The target is an acyltransferase.

Target sequence: MIRDYLEDKPLIDESVFVAKSADVIGNVKIGKDSSIWYNAVVRGDEGPITIGENTNIQDCSIVHGDTETIIGNNVTVGHRSIVHGCKISDNVLIGMGSIILDNAEIGEYTLIGAGTLITSNKKFPPGVLIMGSPGKVVRELTEEDKKYIDESYEWYLEAAQNQKY

Starting minibinder: GMSIEEQLEENAKASAQFSGVLLDIADFLKEEKGLTQNEAYDIVIKLDYKYGMLMFTMDIEDLREKMYAQAEKYAEKVLEEKAKQ

The predicted pose of the binder on its target:
Amino acid sequence: MIRDYLEDKPLIDESVFVAKSADVIGNVKIGKDSSIWYNAVVRGDEGPITIGENTNIQDCSIVHGDTETIIGNNVTVGHRSIVHGCKISDNVLIGMGSIILDNAEIGEYTLIGAGTLITSNKKFPPGVLIMGSPGKVVRELTEEDKKYIDESYEWYLEAAQNQKY
Amino acid sequence: GMSIEEQLEENAKASAQFSGVLLDIADFLKEEKGLTQNEAYDIVIKLDYKYGMLMFTMDIEDLREKMYAQAEKYAEKVLEEKAKQ
Repeated sequence: MIRDYLEDKPLIDESVFVAKSADVIGNVKIGKDSSIWYNAVVRGDEGPITIGENTNIQDCSIVHGDTETIIGNNVTVGHRSIVHGCKISDNVLIGMGSIILDNAEIGEYTLIGAGTLITSNKKFPPGVLIMGSPGKVVRELTEEDKKYIDESYEWYLEAAQNQKY
Repeated sequence: GMSIEEQLEENAKASAQFSGVLLDIADFLKEEKGLTQNEAYDIVIKLDYKYGMLMFTMDIEDLREKMYAQAEKYAEKVLEEKAKQ
């Protein structure tokens, strides 16, 4: 369900796939070719939410925050993840089941392994692999890792088009 | 069925356990197979990709067994490639 909250109306590019069972509420902006998958919740009823282009919010994931939440371009938010009140730069892959909390910042071309917990106020540089609960940098990304990140969002671009047809 | 709160707690536990298995395997690959940090985490990323969806549905000890077995196969391949150098 796509809904207003008070005077705030979601601004969703016409190209965006929003699954019927997803909820997009209030102060939310979603850029070109992004997709919001089944049972995902993007709720901008406290802090504003900005989602860039070519970004996928996968099934059962939650995007919310008491303050601003920013998700960049070419981002994959894996199944059942929580992105709460933080800043996610471009070309980030958030592995399924991850939790990223308030005022965290994730740099460009960063890979977050499945089940990772990033606690409040953590700042991570670009180009790193983060794993664990709590999350820690375990190495720098290789070109192969960047290929995995790019293949992920590119696959979801195609998958979202198939949902329309 | 489970309440929403119980489901969220169970999912968080499954996620933490899976992440823990990945880190344990990285240590195993470094300590028992002599791989570098980078080589170990190259394998760990492959395991994450291959087994991540099972964290919510498979018993964690069964999943650990499968992941270790696969990690050993990947490690063998890495060591073979290094031997060619």

All structures and outcomes here are computed predictions, not measurements.

## Trial 1: Ser19→Asn

The Ser19→Asn variant shows about the same predicted binding as the starting design. On the binder's first helix, Ser19 rests against target Gly115 and hydrogen-bonds to the backbone of Gly132. Asparagine keeps these contacts and also bonds to the backbone of target Ala114, but binder Asn38 and Ile45 lose their packing against target Arg139 and Leu129, respectively. The gains and losses may cancel. The starting design remains the incumbent.

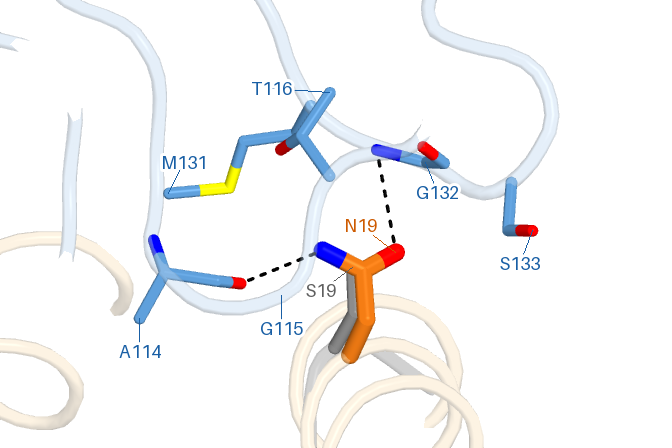
Ser19→Asn, with the old side chain in gray, the new one in orange, and target residues including Ala114, Gly115 and Gly132 in blue. In every panel, a dashed line is a polar contact in that particular model; some don't hold up in repeat predictions, and the text doesn't count them.

## Trial 2: Ile45→Val and Gly52→Leu

Once Ile45→Val and Gly52→Leu are in the sequence, predicted affinity is lower. Both sit on the binder's second helix, where Ile45 lies against target Leu111, Leu129 and Tyr148, and Gly52 only grazes Met96. The variant cannot be placed reliably on the target. Valine may underfill a hydrophobic patch, or leucine may crowd Met96, but their effects cannot be separated. Neither is kept.

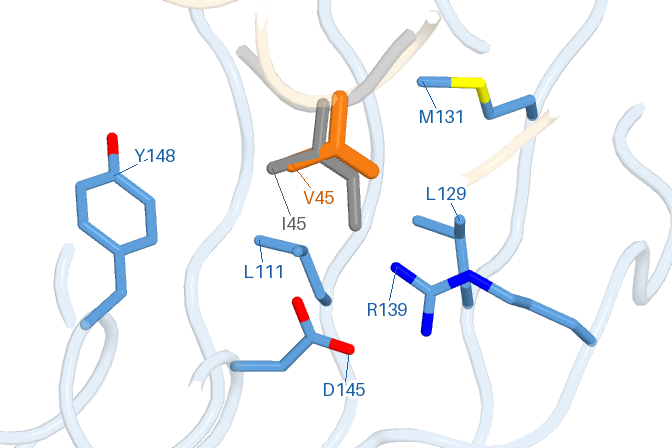
Ile45→Val beside target Leu111, Leu129, Met131 and Tyr148.

## Trial 3: Asp42→Tyr

The predicted effect of Asp42→Tyr, judged against the incumbent, is a reduction in binding. Asp42, on the second helix, forms a salt bridge with target Arg139, though it also lies near the negative charge of target Asp145. The variant's pose is uncertain. A neutral tyrosine plausibly loses more by giving up the salt bridge than it gains by relieving repulsion. Asp42 stays.

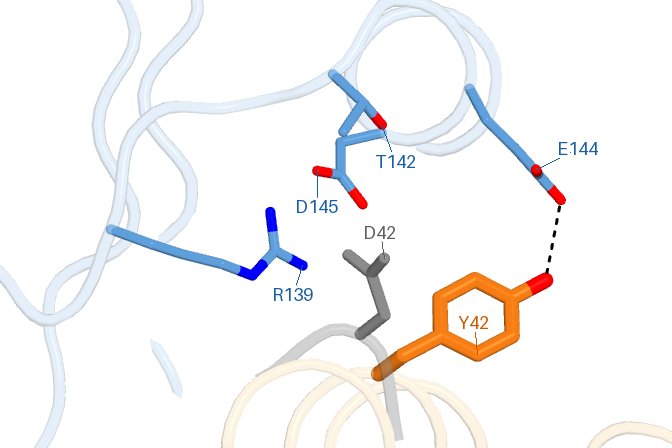
Asp42→Tyr with target Arg139, Glu144 and Asp145.

## Trial 4: Tyr41→Gln

With Tyr41→Gln introduced, the design is expected to become a far weaker binder. Tyr41 reaches from the second helix across target Leu129, Met131, Val138 and Arg139. No dependable complex emerges for the variant, but a flexible, polar glutamine is probably a poor replacement for a broad ring on this largely nonpolar surface. Tyr41 is retained.

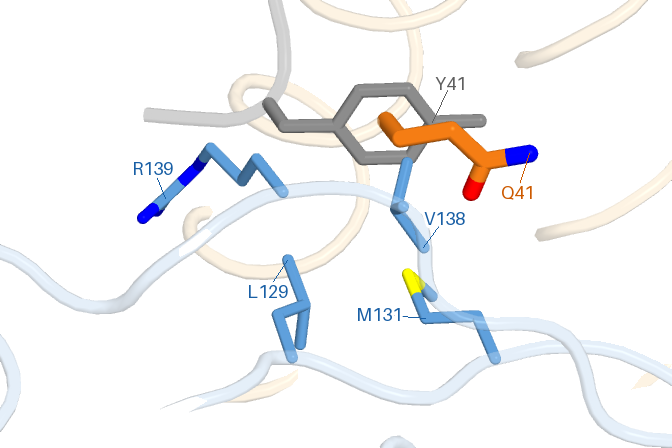
Tyr41→Gln among target Leu129, Met131, Val138 and Arg139.

## Trial 5: Leu8→Ile and Gly52→Ala

The modelled interface with Leu8→Ile and Gly52→Ala is far better than the incumbent's. Position 8, on the first helix, makes no consistent target contact here with either side chain. At position 52, alanine packs against target Met96, which glycine hardly reaches. Binder Leu23 also gains contact with target Gly132, and binder Asp48 with Met131.

Alanine may both fill a small gap and steady the second helix, although neither substitution is tested alone. Both pass into the new incumbent.

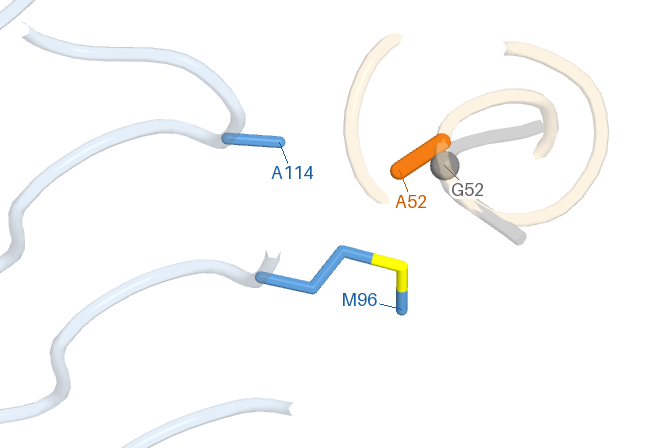
Gly52→Ala next to target Met96 and Ala114.

## Trial 6: Ala16→Ile and Tyr49→Gly

Together, Ala16→Ile and Tyr49→Gly weaken predicted binding. On the first helix, Ala16 brushes target Gly115 and Ser133, while isoleucine brushes only Ser133. On the second, glycine gives up nearly all of Tyr49's packing against target Tyr148. Binder Ser19 and Asp48 also lose packing against target Gly132 and Met131, respectively. Trading an aromatic contact for a helix-loosening glycine is a plausible cause, though isoleucine may contribute. Both are dropped.

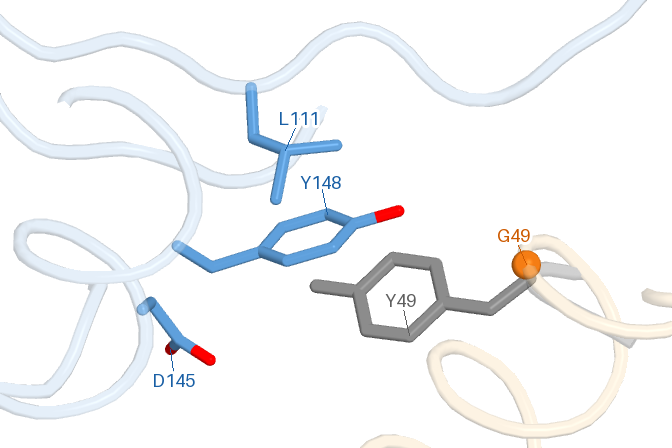
Tyr49→Gly with target Leu111, Asp145 and Tyr148.

## Trial 7: Ser15→Gly

The Ser15→Gly variant shows improved binding in the prediction. Ser15, on the first helix, hydrogen-bonds to the backbone of target Gly97 and sits against Gly115. Glycine keeps only a light touch on Gly115, and binder Leu23 loses contact with target Gly132, so the contacts alone do not explain the gain. Removing the side chain may let the helix sit more comfortably against these target loops. Gly15 joins the incumbent.

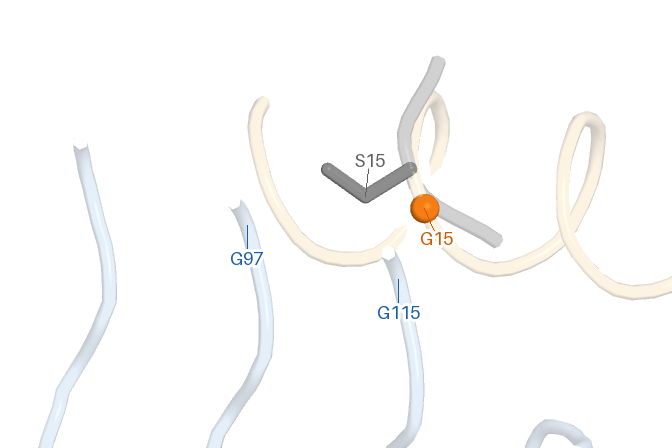
Ser15→Gly opposite target Gly97 and Gly115.

## Trial 8: Asp48→Lys

Once Asp48→Lys is in the sequence, computed affinity is far lower. Asp48, on the second helix, hydrogen-bonds to the backbone of target Ala114, and the lysine variant has no trustworthy bound pose. A short carboxylate can accept a hydrogen bond from a backbone amide, whereas lysine's side chain cannot and may also be too long for the space. The incumbent keeps Asp48.

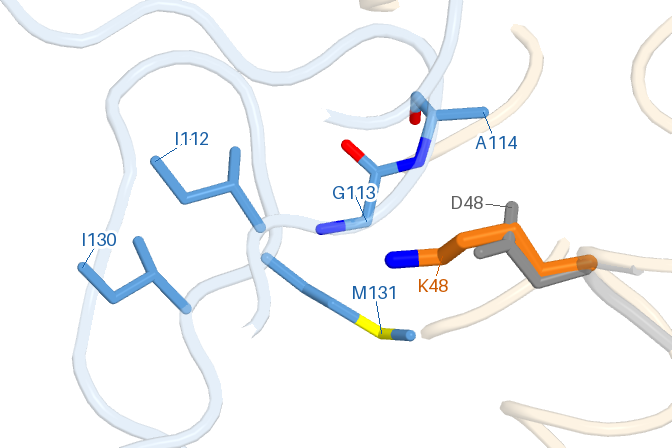
Asp48→Lys, with the variant laid onto the earlier design's pose, near target Gly113, Ala114 and Met131.

## Trial 9: Gln7→Phe

The effect of Gln7→Phe on predicted binding, judged against the incumbent, is roughly neutral. Gln7, early in the first helix, has no persistent target contact in this comparison, while phenylalanine lies against target Arg80. Aromatic rings can pair well with arginine, but this added contact appears to be worth little. Gln7 stays.

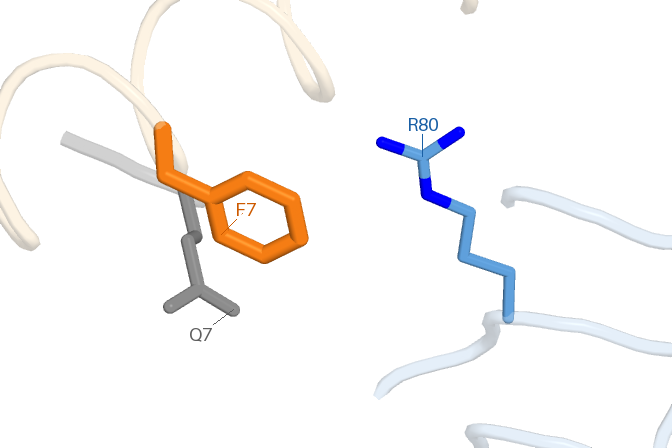
Gln7→Phe beside target Arg80.

## Trial 10: Ile8→Met

With Ile8→Met introduced, the design is predicted to bind about as tightly as before. In the current incumbent, Ile8 on the first helix rests against target Ile82, and methionine does the same. Either hydrophobic side chain seems able to supply this contact, whether branched or not. Ile8 is retained.

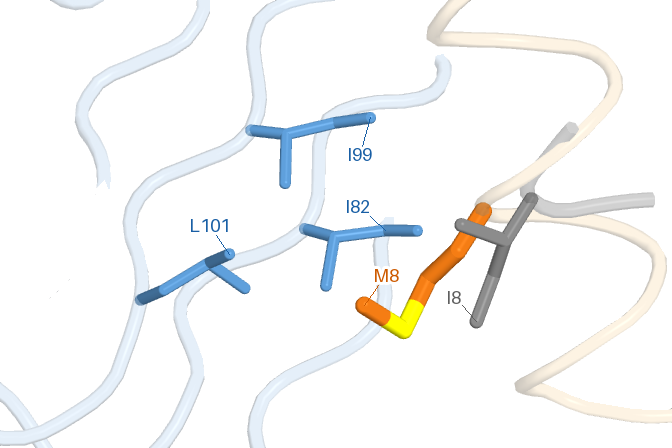
Ile8→Met with target Ile82, Ile99 and Leu101.

## Trial 11: Ala12→Glu

The modelled interface with Ala12→Glu is about equal to the incumbent's. Ala12, on the first helix, only skims target Ile99, whereas glutamate extends to pack against Leu117. Its methylene groups may offer some nonpolar contact, but its charge gains no partner, which could explain the lack of benefit. The substitution is not carried forward.

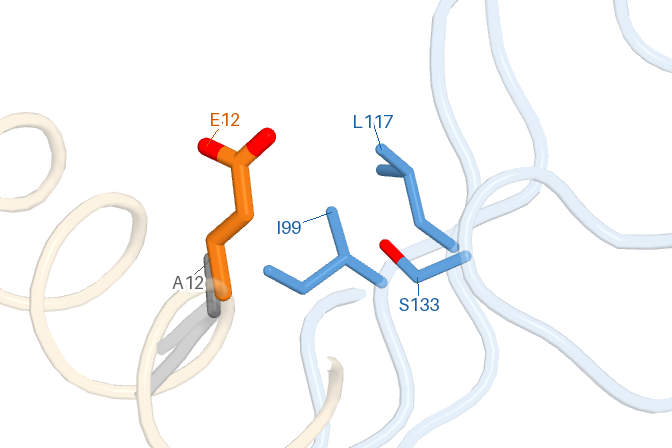
Ala12→Glu near target Ile99, Leu117 and Ser133.

## Trial 12: Asn11→Thr

Asn11→Thr is predicted to strengthen binding. Asn11 hydrogen-bonds from the first helix to target Arg80. Threonine keeps that bond and adds packing against target Gly97 and Ile99, although binder Tyr41 loses contact with target Leu129. A hydroxyl paired with a methyl group seems well suited to a spot where polar and nonpolar surfaces meet. Thr11 joins the incumbent.

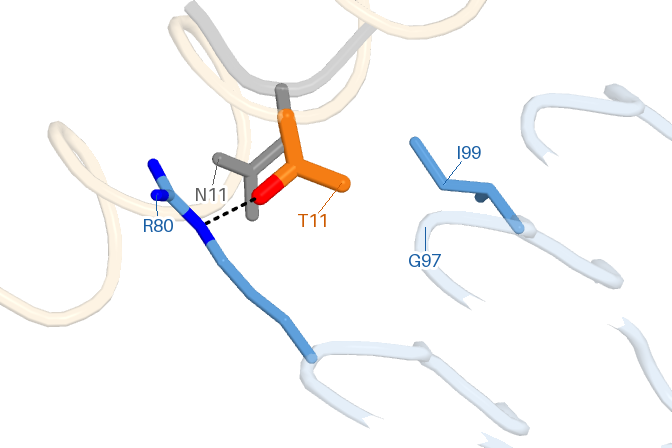
Asn11→Thr with target Arg80, Gly97 and Ile99.

## Trial 13: Phe18→Arg and Tyr49→Ile

The variant with Phe18→Arg and Tyr49→Ile shows reduced predicted binding. Phe18, on the first helix, packs against target Ala114, which arginine scarcely meets. Isoleucine at position 49 preserves contact with target Tyr148. Elsewhere, binder Ser19 loses its bond to the backbone of target Gly132, and binder Met55 its contact with Met96. The lost phenylalanine packing is a reasonable suspect, but the paired substitutions leave the cause open. Neither is kept.

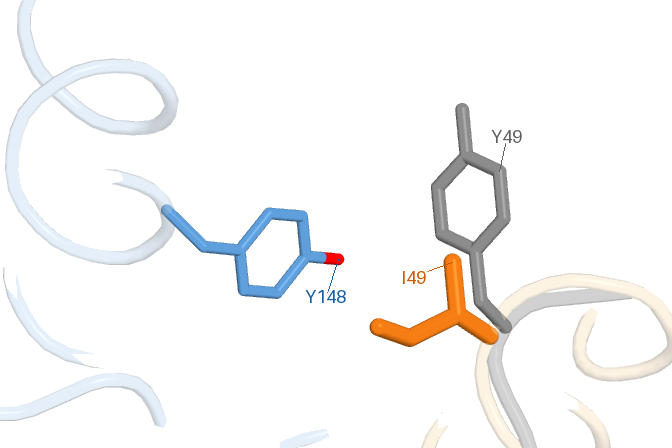
Tyr49→Ile beside target Tyr148.

## Trial 14: Gly15→Val

Once Gly15→Val is in the sequence, expected affinity is far lower. Valine presses against target Gly97 and Gly115, which glycine only grazes. Binder Thr11 now rests against target Arg80 without hydrogen-bonding to it and loses Gly97, while binder Ile8 loses contact with target Ile82. The branched side chain probably acts as a wedge, disturbing the first helix's other contacts. Gly15 stays.

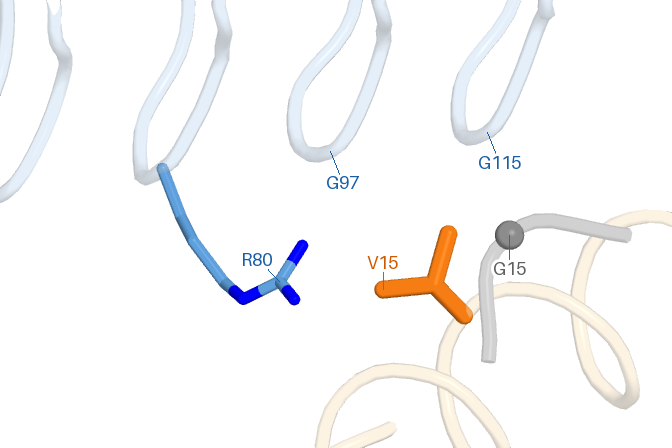
Gly15→Val with target Arg80, Gly97 and Gly115.

## Trial 15: Gly15→His

The computed effect of Gly15→His, judged against the incumbent, is a large reduction in binding. Histidine packs against target Gly97 and Gly115 and bonds to the Gly97 backbone, yet binder Thr11 again loses its Arg80 bond and its Gly97 contact. Serine, valine and histidine all make more local contact than glycine and all fare worse, suggesting that close approach of the helix matters more than anything these side chains add. The incumbent is unchanged.

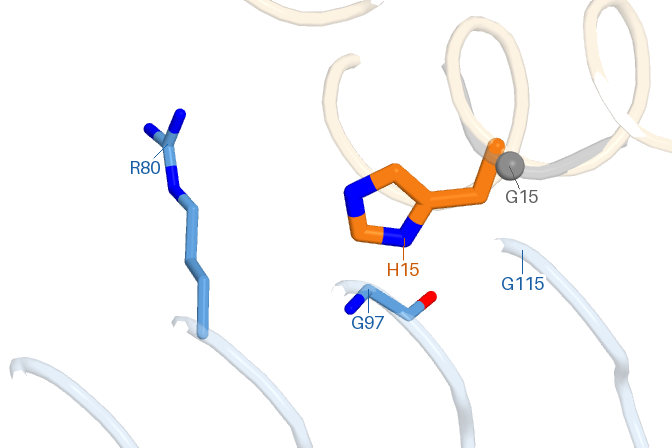
Gly15→His with target Arg80, Gly97 and Gly115.

## Trial 16: Phe56→Tyr

With Phe56→Tyr introduced, the design is predicted to become a weaker binder. Phe56, in the loop after the second helix, lies against target Arg80 and Gly97. Tyrosine keeps only the Arg80 contact, and binder Met55 loses its packing against target Gly115. The added hydroxyl may force the ring to shift. Phe56 is retained.

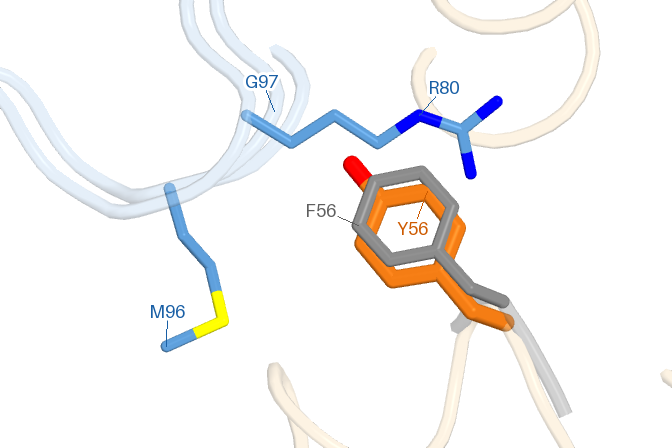
Phe56→Tyr near target Arg80, Met96 and Gly97.

## The best design and what the target wants

The best design is the incumbent from trial 12, carrying Leu8→Ile, Asn11→Thr, Ser15→Gly and Gly52→Ala. Its predicted binding is far better than the starting design's, and its interface is modelled with confidence.

Final sequence: GMSIEEQIEETAKAGAQFSGVLLDIADFLKEEKGLTQNEAYDIVIKLDYKYAMLMFTMDIEDLREKMYAQAEKYAEKVLEEKAKQ

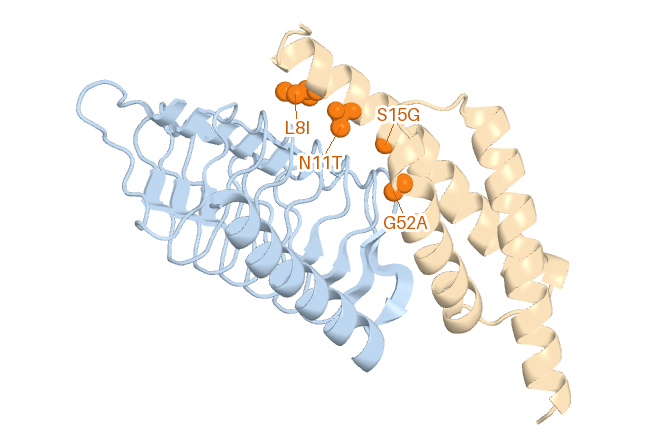
The whole final complex, with the target in pale blue, the binder in pale orange, and side chains that differ from the start as orange spheres.

On the binder's second helix, the predictions favor an aromatic Tyr41 over target Met131, Val138 and Arg139, an acidic Asp42 paired with Arg139, and a short hydrogen-bond acceptor, Asp48, at the Ala114 backbone. They also favor Ile45 against target Leu111 and Leu129, Tyr49 against Tyr148, and a small Ala52 against Met96, though this evidence comes from paired substitutions.

On the first helix, they favor glycine at position 15, facing target Gly97 and Gly115, and a compact threonine at 11 that both bonds to Arg80 and packs nearby. Phe18 against target Ala114 has support only from a paired trial. Binder positions 7, 8, 12 and 19 tolerate the single substitutions tried. In the loop, position 56 does better with phenylalanine than tyrosine.

The predictions argue most strongly against bulk at binder position 15, glutamine in place of the ring at 41, and lysine at 48. They favor a close fit to the target's glycine-rich loops over added contacts that disturb neighboring ones.